# Fitting a helical minibinder to a Sphingobacterium PfpI protease

A protein surface that mixes exposed hydrocarbon with polar groups poses two problems for a binder. Nonpolar side chains must be covered closely enough to exclude water, while any polar group that loses its water needs a new partner. The site considered here, on an intracellular PfpI-family protease from Sphingobacterium, has this mixed character: an aromatic and aliphatic stretch near the N terminus, bordered by loops and charged residues.

Target sequence: MSLFTKYIYTHIIMNKIAILAADGFKEIELKSPKIYLQNKGFQVDIVSPKDIEFVRSWNHFDWGPSYPIDVHLAEADPAVYEALILPGGTLSPDALRVLPKALDFIKHFIEQKKLIAAICHGAWPLVELDYVKGKRMTSVSNIRSDLKNAGAIWEDEAVIQDGNLISSRTPDDLEFFNSAVTAYLEEVTL

The starting binder has 64 residues and three helices: PTVEEQLAATFRRMRKRHLRLQRDEGWSEEQLLARLDKELDKVRKKFGKSKEELMAFVHRLKQQ

Here is the predicted structure of the unmutated complex.
Amino acid sequence: MSLFTKYIYTHIIMNKIAILAADGFKEIELKSPKIYLQNKGFQVDIVSPKDIEFVRSWNHFDWGPSYPIDVHLAEADPAVYEALILPGGTLSPDALRVLPKALDFIKHFIEQKKLIAAICHGAWPLVELDYVKGKRMTSVSNIRSDLKNAGAIWEDEAVIQDGNLISSRTPDDLEFFNSAVTAYLEEVTL
Amino acid sequence: PTVEEQLAATFRRMRKRHLRLQRDEGWSEEQLLARLDKELDKVRKKFGKSKEELMAFVHRLKQQ
Repeated sequence: MSLFTKYIYTHIIMNKIAILAADGFKEIELKSPKIYLQNKGFQVDIVSPKDIEFVRSWNHFDWGPSYPIDVHLAEADPAVYEALILPGGTLSPDALRVLPKALDFIKHFIEQKKLIAAICHGAWPLVELDYVKGKRMTSVSNIRSDLKNAGAIWEDEAVIQDGNLISSRTPDDLEFFNSAVTAYLEEVTL
Repeated sequence: PTVEEQLAATFRRMRKRHLRLQRDEGWSEEQLLARLDKELDKVRKKFGKSKEELMAFVHRLKQQ
């Protein structure tokens, strides 16, 4: 297979989607969009800063099951992804927001105007990048003041789309979140 | 429409077909790449573009 054909395939024909997570991501907020998008034919990679092959989820008040890492963040090339999904859970976004490699990875999607979809606490790292200023968005209520102080126009809605930013609040909003992300990817990505 | 607009529309249609073949027909990556290789030959002939010109176009499109 020629390098030309693989280049076209990787960059325009196959849409790869990155879910960026560290230990303590809220399990359903990663699992639900991953399964939903895979059922629609998208390739979805779990990208994580962990040094081992697994990243561990969080359920309620305790650790949940571990998930295989598809691409370690240290080796991840954000250019191959057309969209970024940022699940919540308190621990994962808190860890990601202070990691320079994680912020650089996210920054690519901001600079290239690619889809960023964040749910719950998932938007926390976006505060570090001055991305949310002037954006209409939502989140879990726990970080509302953080987003407002960073200049976001925060609203209490199940899903908000402001251009290439999609945001939702909690797992109850996942059906709206997944539908909006999928609609974006099927109609606008080229 | 401009040549670039026609190229973008062509790649969008190719991508939608690729997704349907993968999702609905269960095609493997190898099968999809083989099909894409043939489709790209047709695109290059139709638009009179070299491989390098198409790669540069795709690069610009993804960097906008």

All structures and binding effects described here are predicted by computation, and none has been measured.

In the starting model, binder helices 2 and 3 surround the target's N-terminal helix, with binder L36, L40, L54, M55 and V58 sharing the coverage of target F4, Y7, I8 and Y9. Binder helix 1 runs past target I12 and I13 toward the loop containing target G41. Each step makes one or more replacements in the current lead, the best design so far, and is judged against it.

## Helix 1 and the target loops

Step 1. Grafting Q22R onto the starting design improves its predicted grip on the target. The glutamine, in binder helix 1, only grazes target G41. Arginine donates a hydrogen bond to that residue's backbone and also lies against target Q43. A backbone carbonyl is a good partner for a long hydrogen-bond donor, so the added reach probably explains the gain, which comes despite small contact losses elsewhere. Q22R is carried forward.

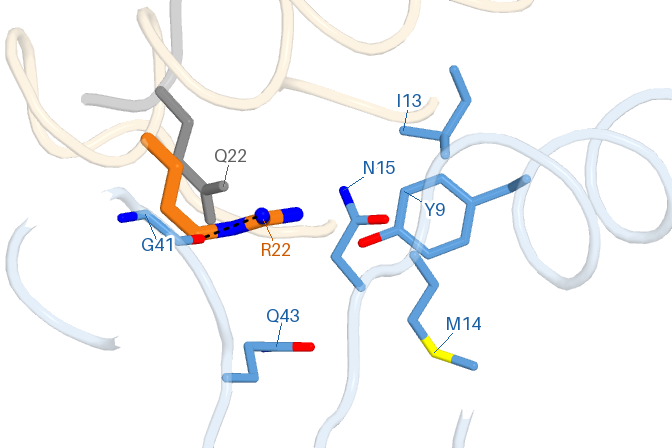
The Q22R replacement near target G41 and Q43, with the old side chain in gray, the new one in orange and target residues in blue. Dashes in these pictures mark polar contacts in a single prediction; the text follows the consensus of the predictions, so the two can differ.

Step 2. L19M is expected to leave the binder about as potent at binding the target as the current lead. The leucine, a turn earlier in helix 1, touches target N15, G41 and F42. Methionine keeps N15 and F42 but gives up G41. One nonpolar side chain apparently serves about as well as the other here, and the lead keeps its leucine.

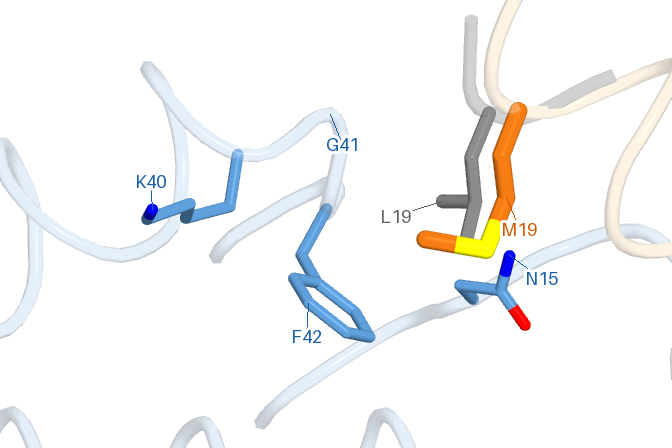
L19M beside target N15, K40, G41 and F42.

Step 3. If L19H/L36H/H59F is made, the binder is predicted to bind worse. Binder H19 retains the leucine's neighbors and adds a hydrogen bond to the backbone of target G41. In helix 3, position 59 merely brushes target Y7 with either side chain. In helix 2, however, L36 rests against target T5, I8, Y9 and I13, and histidine keeps only Y9 and I13. A polar ring in this largely nonpolar setting is a plausible cause of the decline, although the replacements are not tested separately. The set is discarded.

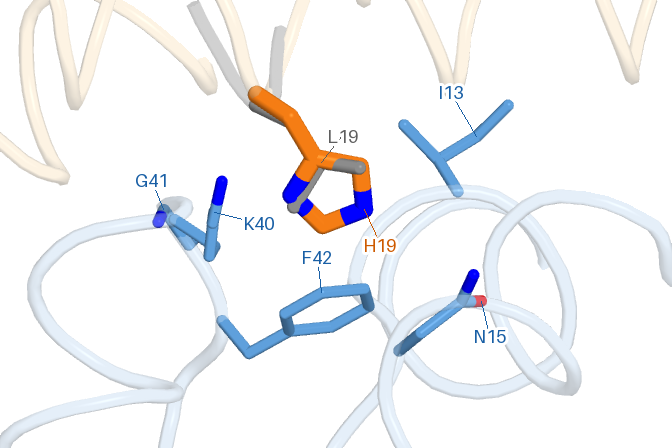
L19H among target I13, N15, K40, G41 and F42.

Step 4. Adding R15K/R22E/L32N to the current lead loosens its modelled grip. Binder R15 hydrogen-bonds to target N15 and to the backbone of target I12 and L185, and forms a salt bridge with target E82. Lysine preserves the salt bridge but trades those hydrogen bonds for one to the backbone of target T189, along with contacts to target I13 and V188. Glutamate at binder position 22 cannot donate to a carbonyl, and the bond to target G41 disappears. In helix 2, asparagine loses the faint contact of L32 with target Y9. Removing the arginines probably matters, but the blame cannot be apportioned, and the lead stands.

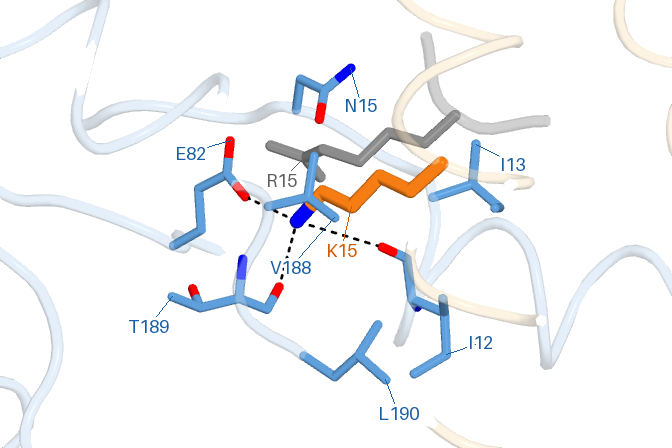
R15K with target I12, I13, N15, E82, V188 and T189.

Step 5. H18N/L19H/L54I may render the binder more potent at binding the target, according to the prediction. Binder N18 touches target I13, as the histidine did, and I54 in helix 3 takes over the leucine's contact with target F4. The visible change is at binder position 19, where histidine stays against target G41 and F42 while hydrogen-bonding to target N15 and the backbone of K40. A ring that offers both a flat face and polar nitrogens seems suited to this mixed surface.

L19H also belongs to the unsuccessful set in step 3, which shows how little a combined result says about any one member. All three replacements enter the lead, with the credit shared.

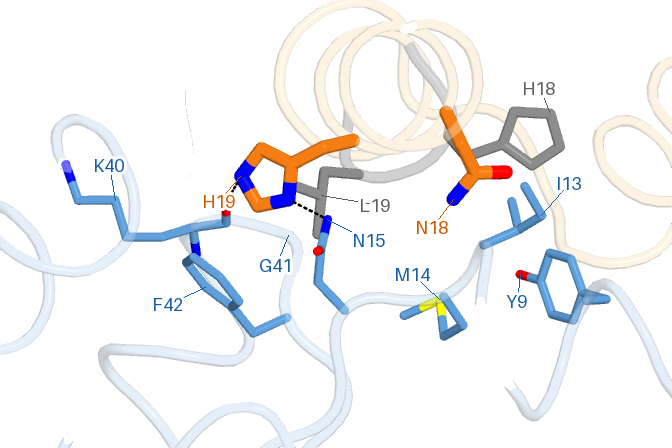
L19H and H18N near target I13, N15, K40, G41 and F42.

## Helix 3 and the N-terminal helix of the target

Step 6. With K62R, the binder is predicted to bind better. The lysine, near the end of helix 3, hydrogen-bonds to the backbone of target H11. Arginine keeps that bond, leans on H11, reaches the backbone of target A79 and forms a salt bridge with target E82. Both side chains lie near the like charge of target K114. Since the binder's charge is unchanged, the advantage probably comes from the guanidinium group, which can engage several acceptors at once. K62R is retained.

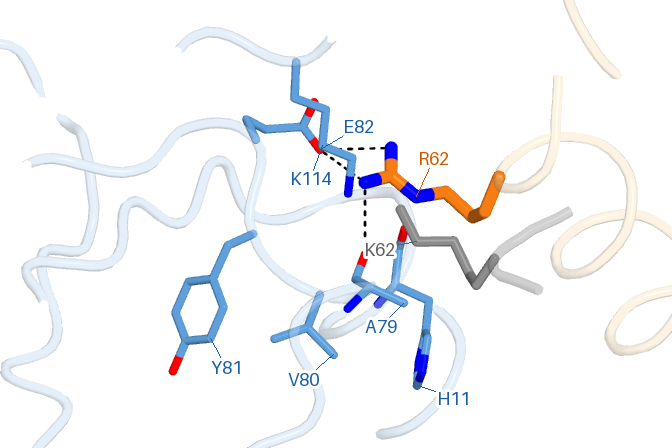
K62R beside target H11, A79, E82 and K114.

Step 7. Grafting F11M/K51H/V58K onto the current lead greatly weakens its predicted grip. The binder also adopts a different pose. In the lead, binder F11 from helix 1 and V58 from helix 3 both cover target I8 and I12, with V58 touching target Y7 as well. Lysine at position 58 leaves this patch and pairs with target E187. Binder M11 now meets target Y7, I8, H11 and I12, while H51 adds target Y7 to the lysine's contact with F4.

These new contacts belong to a shifted complex and need not be gains. The cost of burying a charge where valine sat could explain the shift, but the other replacements may contribute. None is kept.

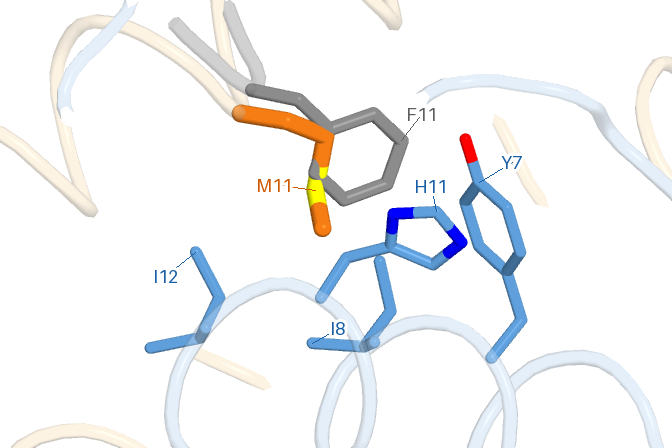
F11M near target Y7, I8, H11 and I12, with the old binder laid onto the new pose.

Step 8. K51Q is predicted to make the binder less potent at binding the target. Lysine and glutamine both lie against target F4 from helix 3, so the contacts do not explain the difference. Lysine's longer hydrocarbon stem or its positive charge may suit the aromatic ring better. K51 stays.

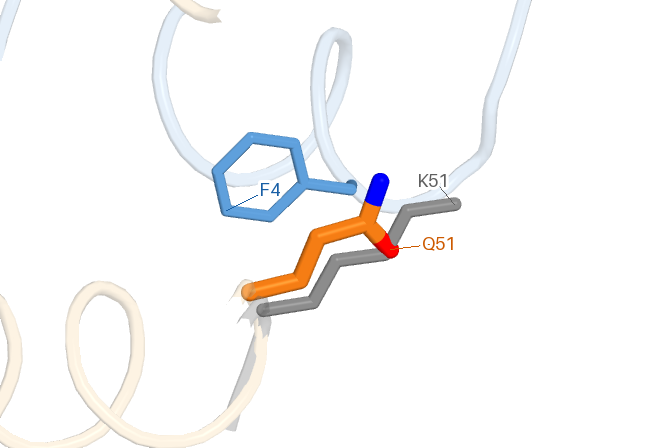
K51Q next to target F4.

## Helix 2 along target F4 and Y9

Step 9. If L33Y is made, the binder is expected to bind worse. Tyrosine touches target M1 and Y9, just as leucine does, but binder E29 loses its contact with Y9 and binder D37 loses M1. The bulkier ring may displace its neighbors without finding a new partner of its own. The lead keeps L33.

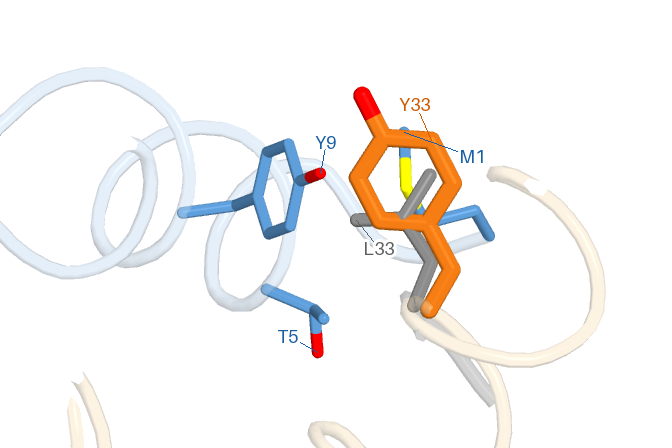
L33Y with target M1, T5 and Y9.

Step 10. Introducing M14E/L32Y/H59F sharply loosens the modelled grip. Binder Y32 reaches target Y9 and I13, where leucine hardly meets Y9, and position 59 again only skims target Y7. In helix 1, glutamate largely gives up the contact of binder M14 with target I13. Further along, binder H19 exchanges its hydrogen bond to target N15 for one to E186, and binder R22 loses target M14 and its bond to G41.

A carboxylate is a poor cover for isoleucine, and the tyrosine may also crowd helix 1, though neither effect is isolated. The additional aromatic contact does not rescue the set, which is dropped.

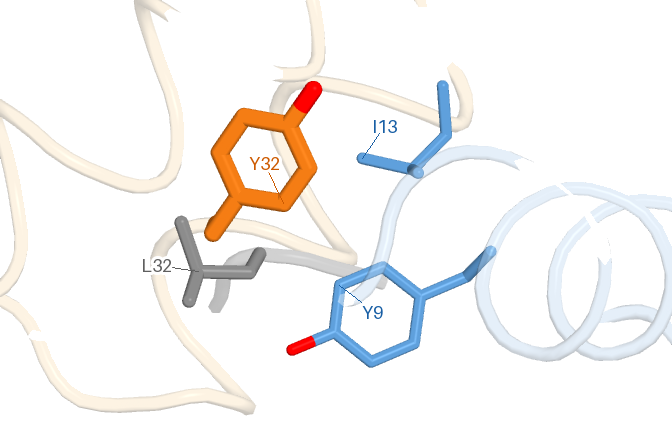
L32Y beside target Y9 and I13.

Step 11. R44Q leaves the binder about equally potent in the prediction. The arginine in helix 2 lies against target F4, whereas glutamine scarcely reaches it. This contact seems dispensable, perhaps because binder L40, K51, I54 and M55 also surround the ring. The lead is unchanged.

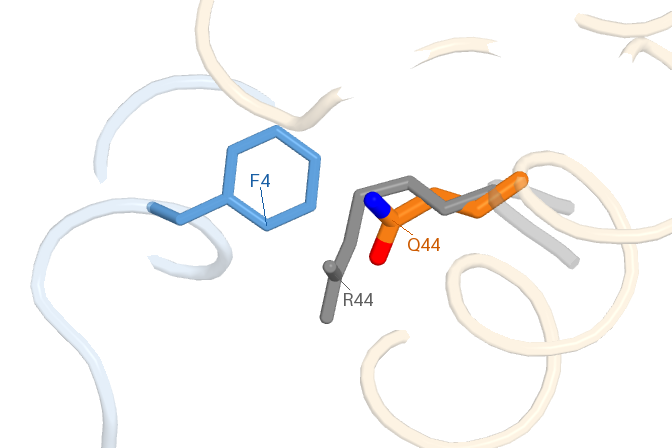
R44Q near target F4.

## The nonpolar patch around target I8

Step 12. If F11L is made, predicted binding is worse. The binder's phenylalanine spans target I8 and I12, while leucine reaches only I12. Hydrophobicity alone appears insufficient, and the breadth and rigidity of the ring probably matter too. That reading is compatible with step 7, where flexible methionine reaches both isoleucines, but in a different and much poorer complex. F11 remains.

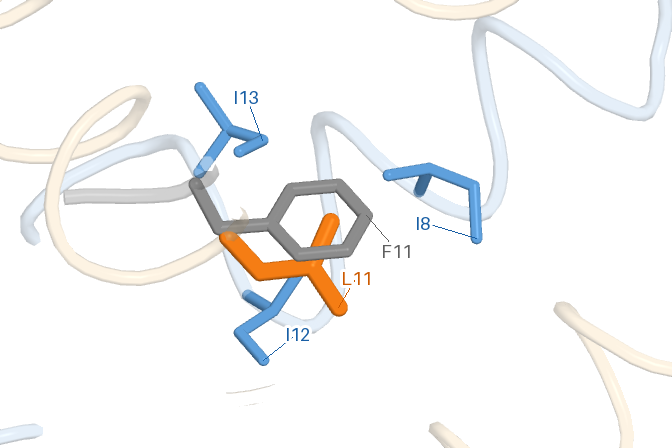
F11L with target I8, I12 and I13.

Step 13. Grafting L40M onto the current lead leaves its computed grip essentially unchanged. The leucine in helix 2 touches target F4, T5 and I8, and methionine keeps F4 and I8. Binder L36 picks up a contact with I8 as binder V58 loses one. The nonpolar side chains seem to redistribute their coverage with no net benefit, so L40 stays.

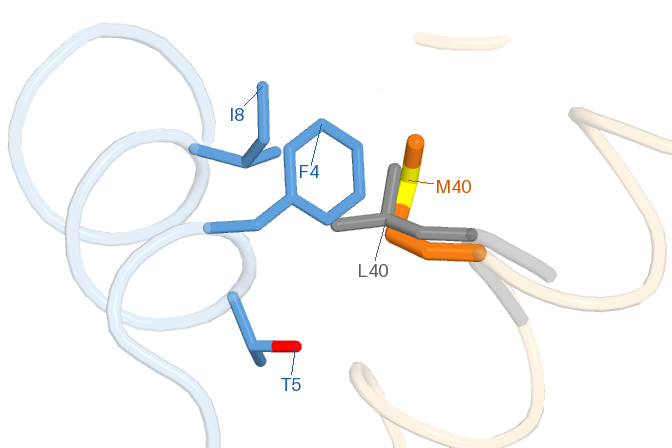
L40M among target F4, T5 and I8.

## The polar rim

Step 14. H19T is expected to render the binder less potent at binding the target. Threonine preserves the hydrogen bond to target N15 and the contact with G41, but loses target F42, L190 and the bond to the K40 backbone. Leucine, methionine and histidine all reach F42, which suggests that this position needs size and that a short polar side chain cannot substitute. H19 is kept.

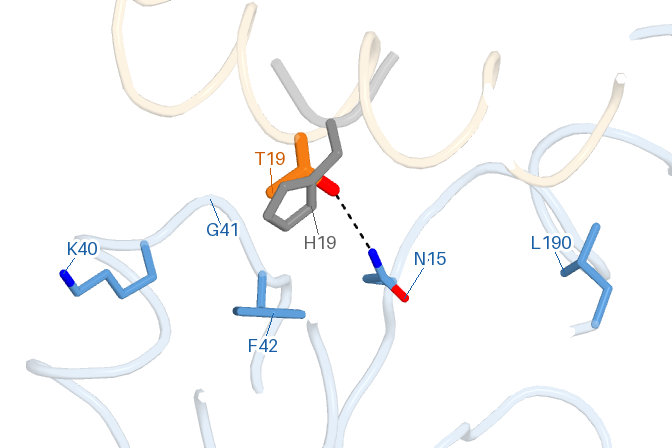
H19T beside target N15, K40, G41, F42 and L190.

Step 15. If Q63N is made, the binder is predicted to bind better. This residue lies in the tail beyond helix 3 and makes little contact in either form: glutamine grazes target Q112, and asparagine grazes target A79. The neighboring binder Q64, however, gains a hydrogen bond from its backbone to target Q112. The benefit may therefore be indirect, with the shorter side chain letting the tail settle differently. Q63N is adopted.

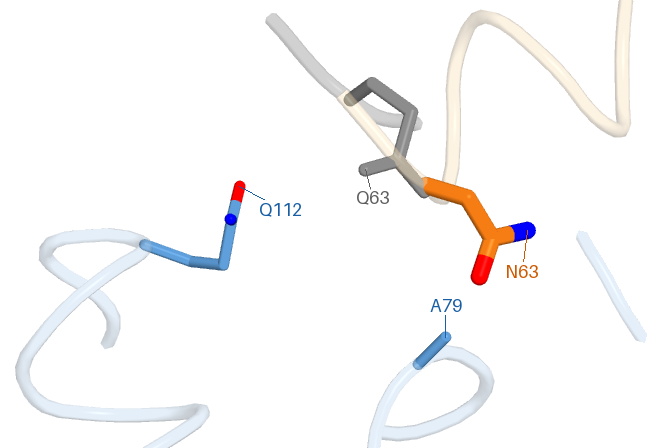
Q63N near target A79 and Q112.

## The assembled interface

The best design overall carries H18N/L19H/Q22R/L54I/K62R/Q63N. It is predicted to bind far better than the starting design, and its interface is modelled with confidence.

Final sequence: PTVEEQLAATFRRMRKRNHRLRRDEGWSEEQLLARLDKELDKVRKKFGKSKEEIMAFVHRLRNQ

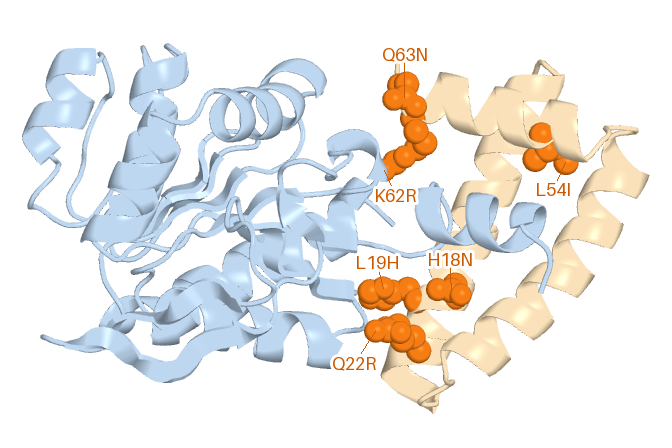
The whole final complex, with the target in pale blue, the binder in pale orange and the side chains that differ from the start as orange spheres.

## What this target wants from a binder

The predictions favor a nonpolar center over target F4, Y7, I8, Y9, I12 and I13. Binder F11, M14, L33, L36, L40, I54, M55 and V58 supply it. Position 11 does better with phenylalanine than with leucine, position 33 prefers leucine to tyrosine, and position 40 accepts leucine or methionine. Beside target F4, lysine is favored over glutamine at binder position 51, while position 44 tolerates glutamine.

At the rim, the models favor side chains that can reach the target's backbone and donate hydrogen bonds. Binder R22 does so at target G41, and binder R62 at target H11 and A79. Binder R15 and R62 pair with target E82, and binder R23 with target E186. Position 19 is better served by histidine than by threonine, and the tail by asparagine than by glutamine at position 63.

The predictions argue against shortening binder side chains 11 and 19 or adding bulk at 33. More tentatively, because the evidence comes from combined replacements, they also disfavor polar or charged groups at binder positions 14, 36 and 58, and giving up the arginines at 15 and 22.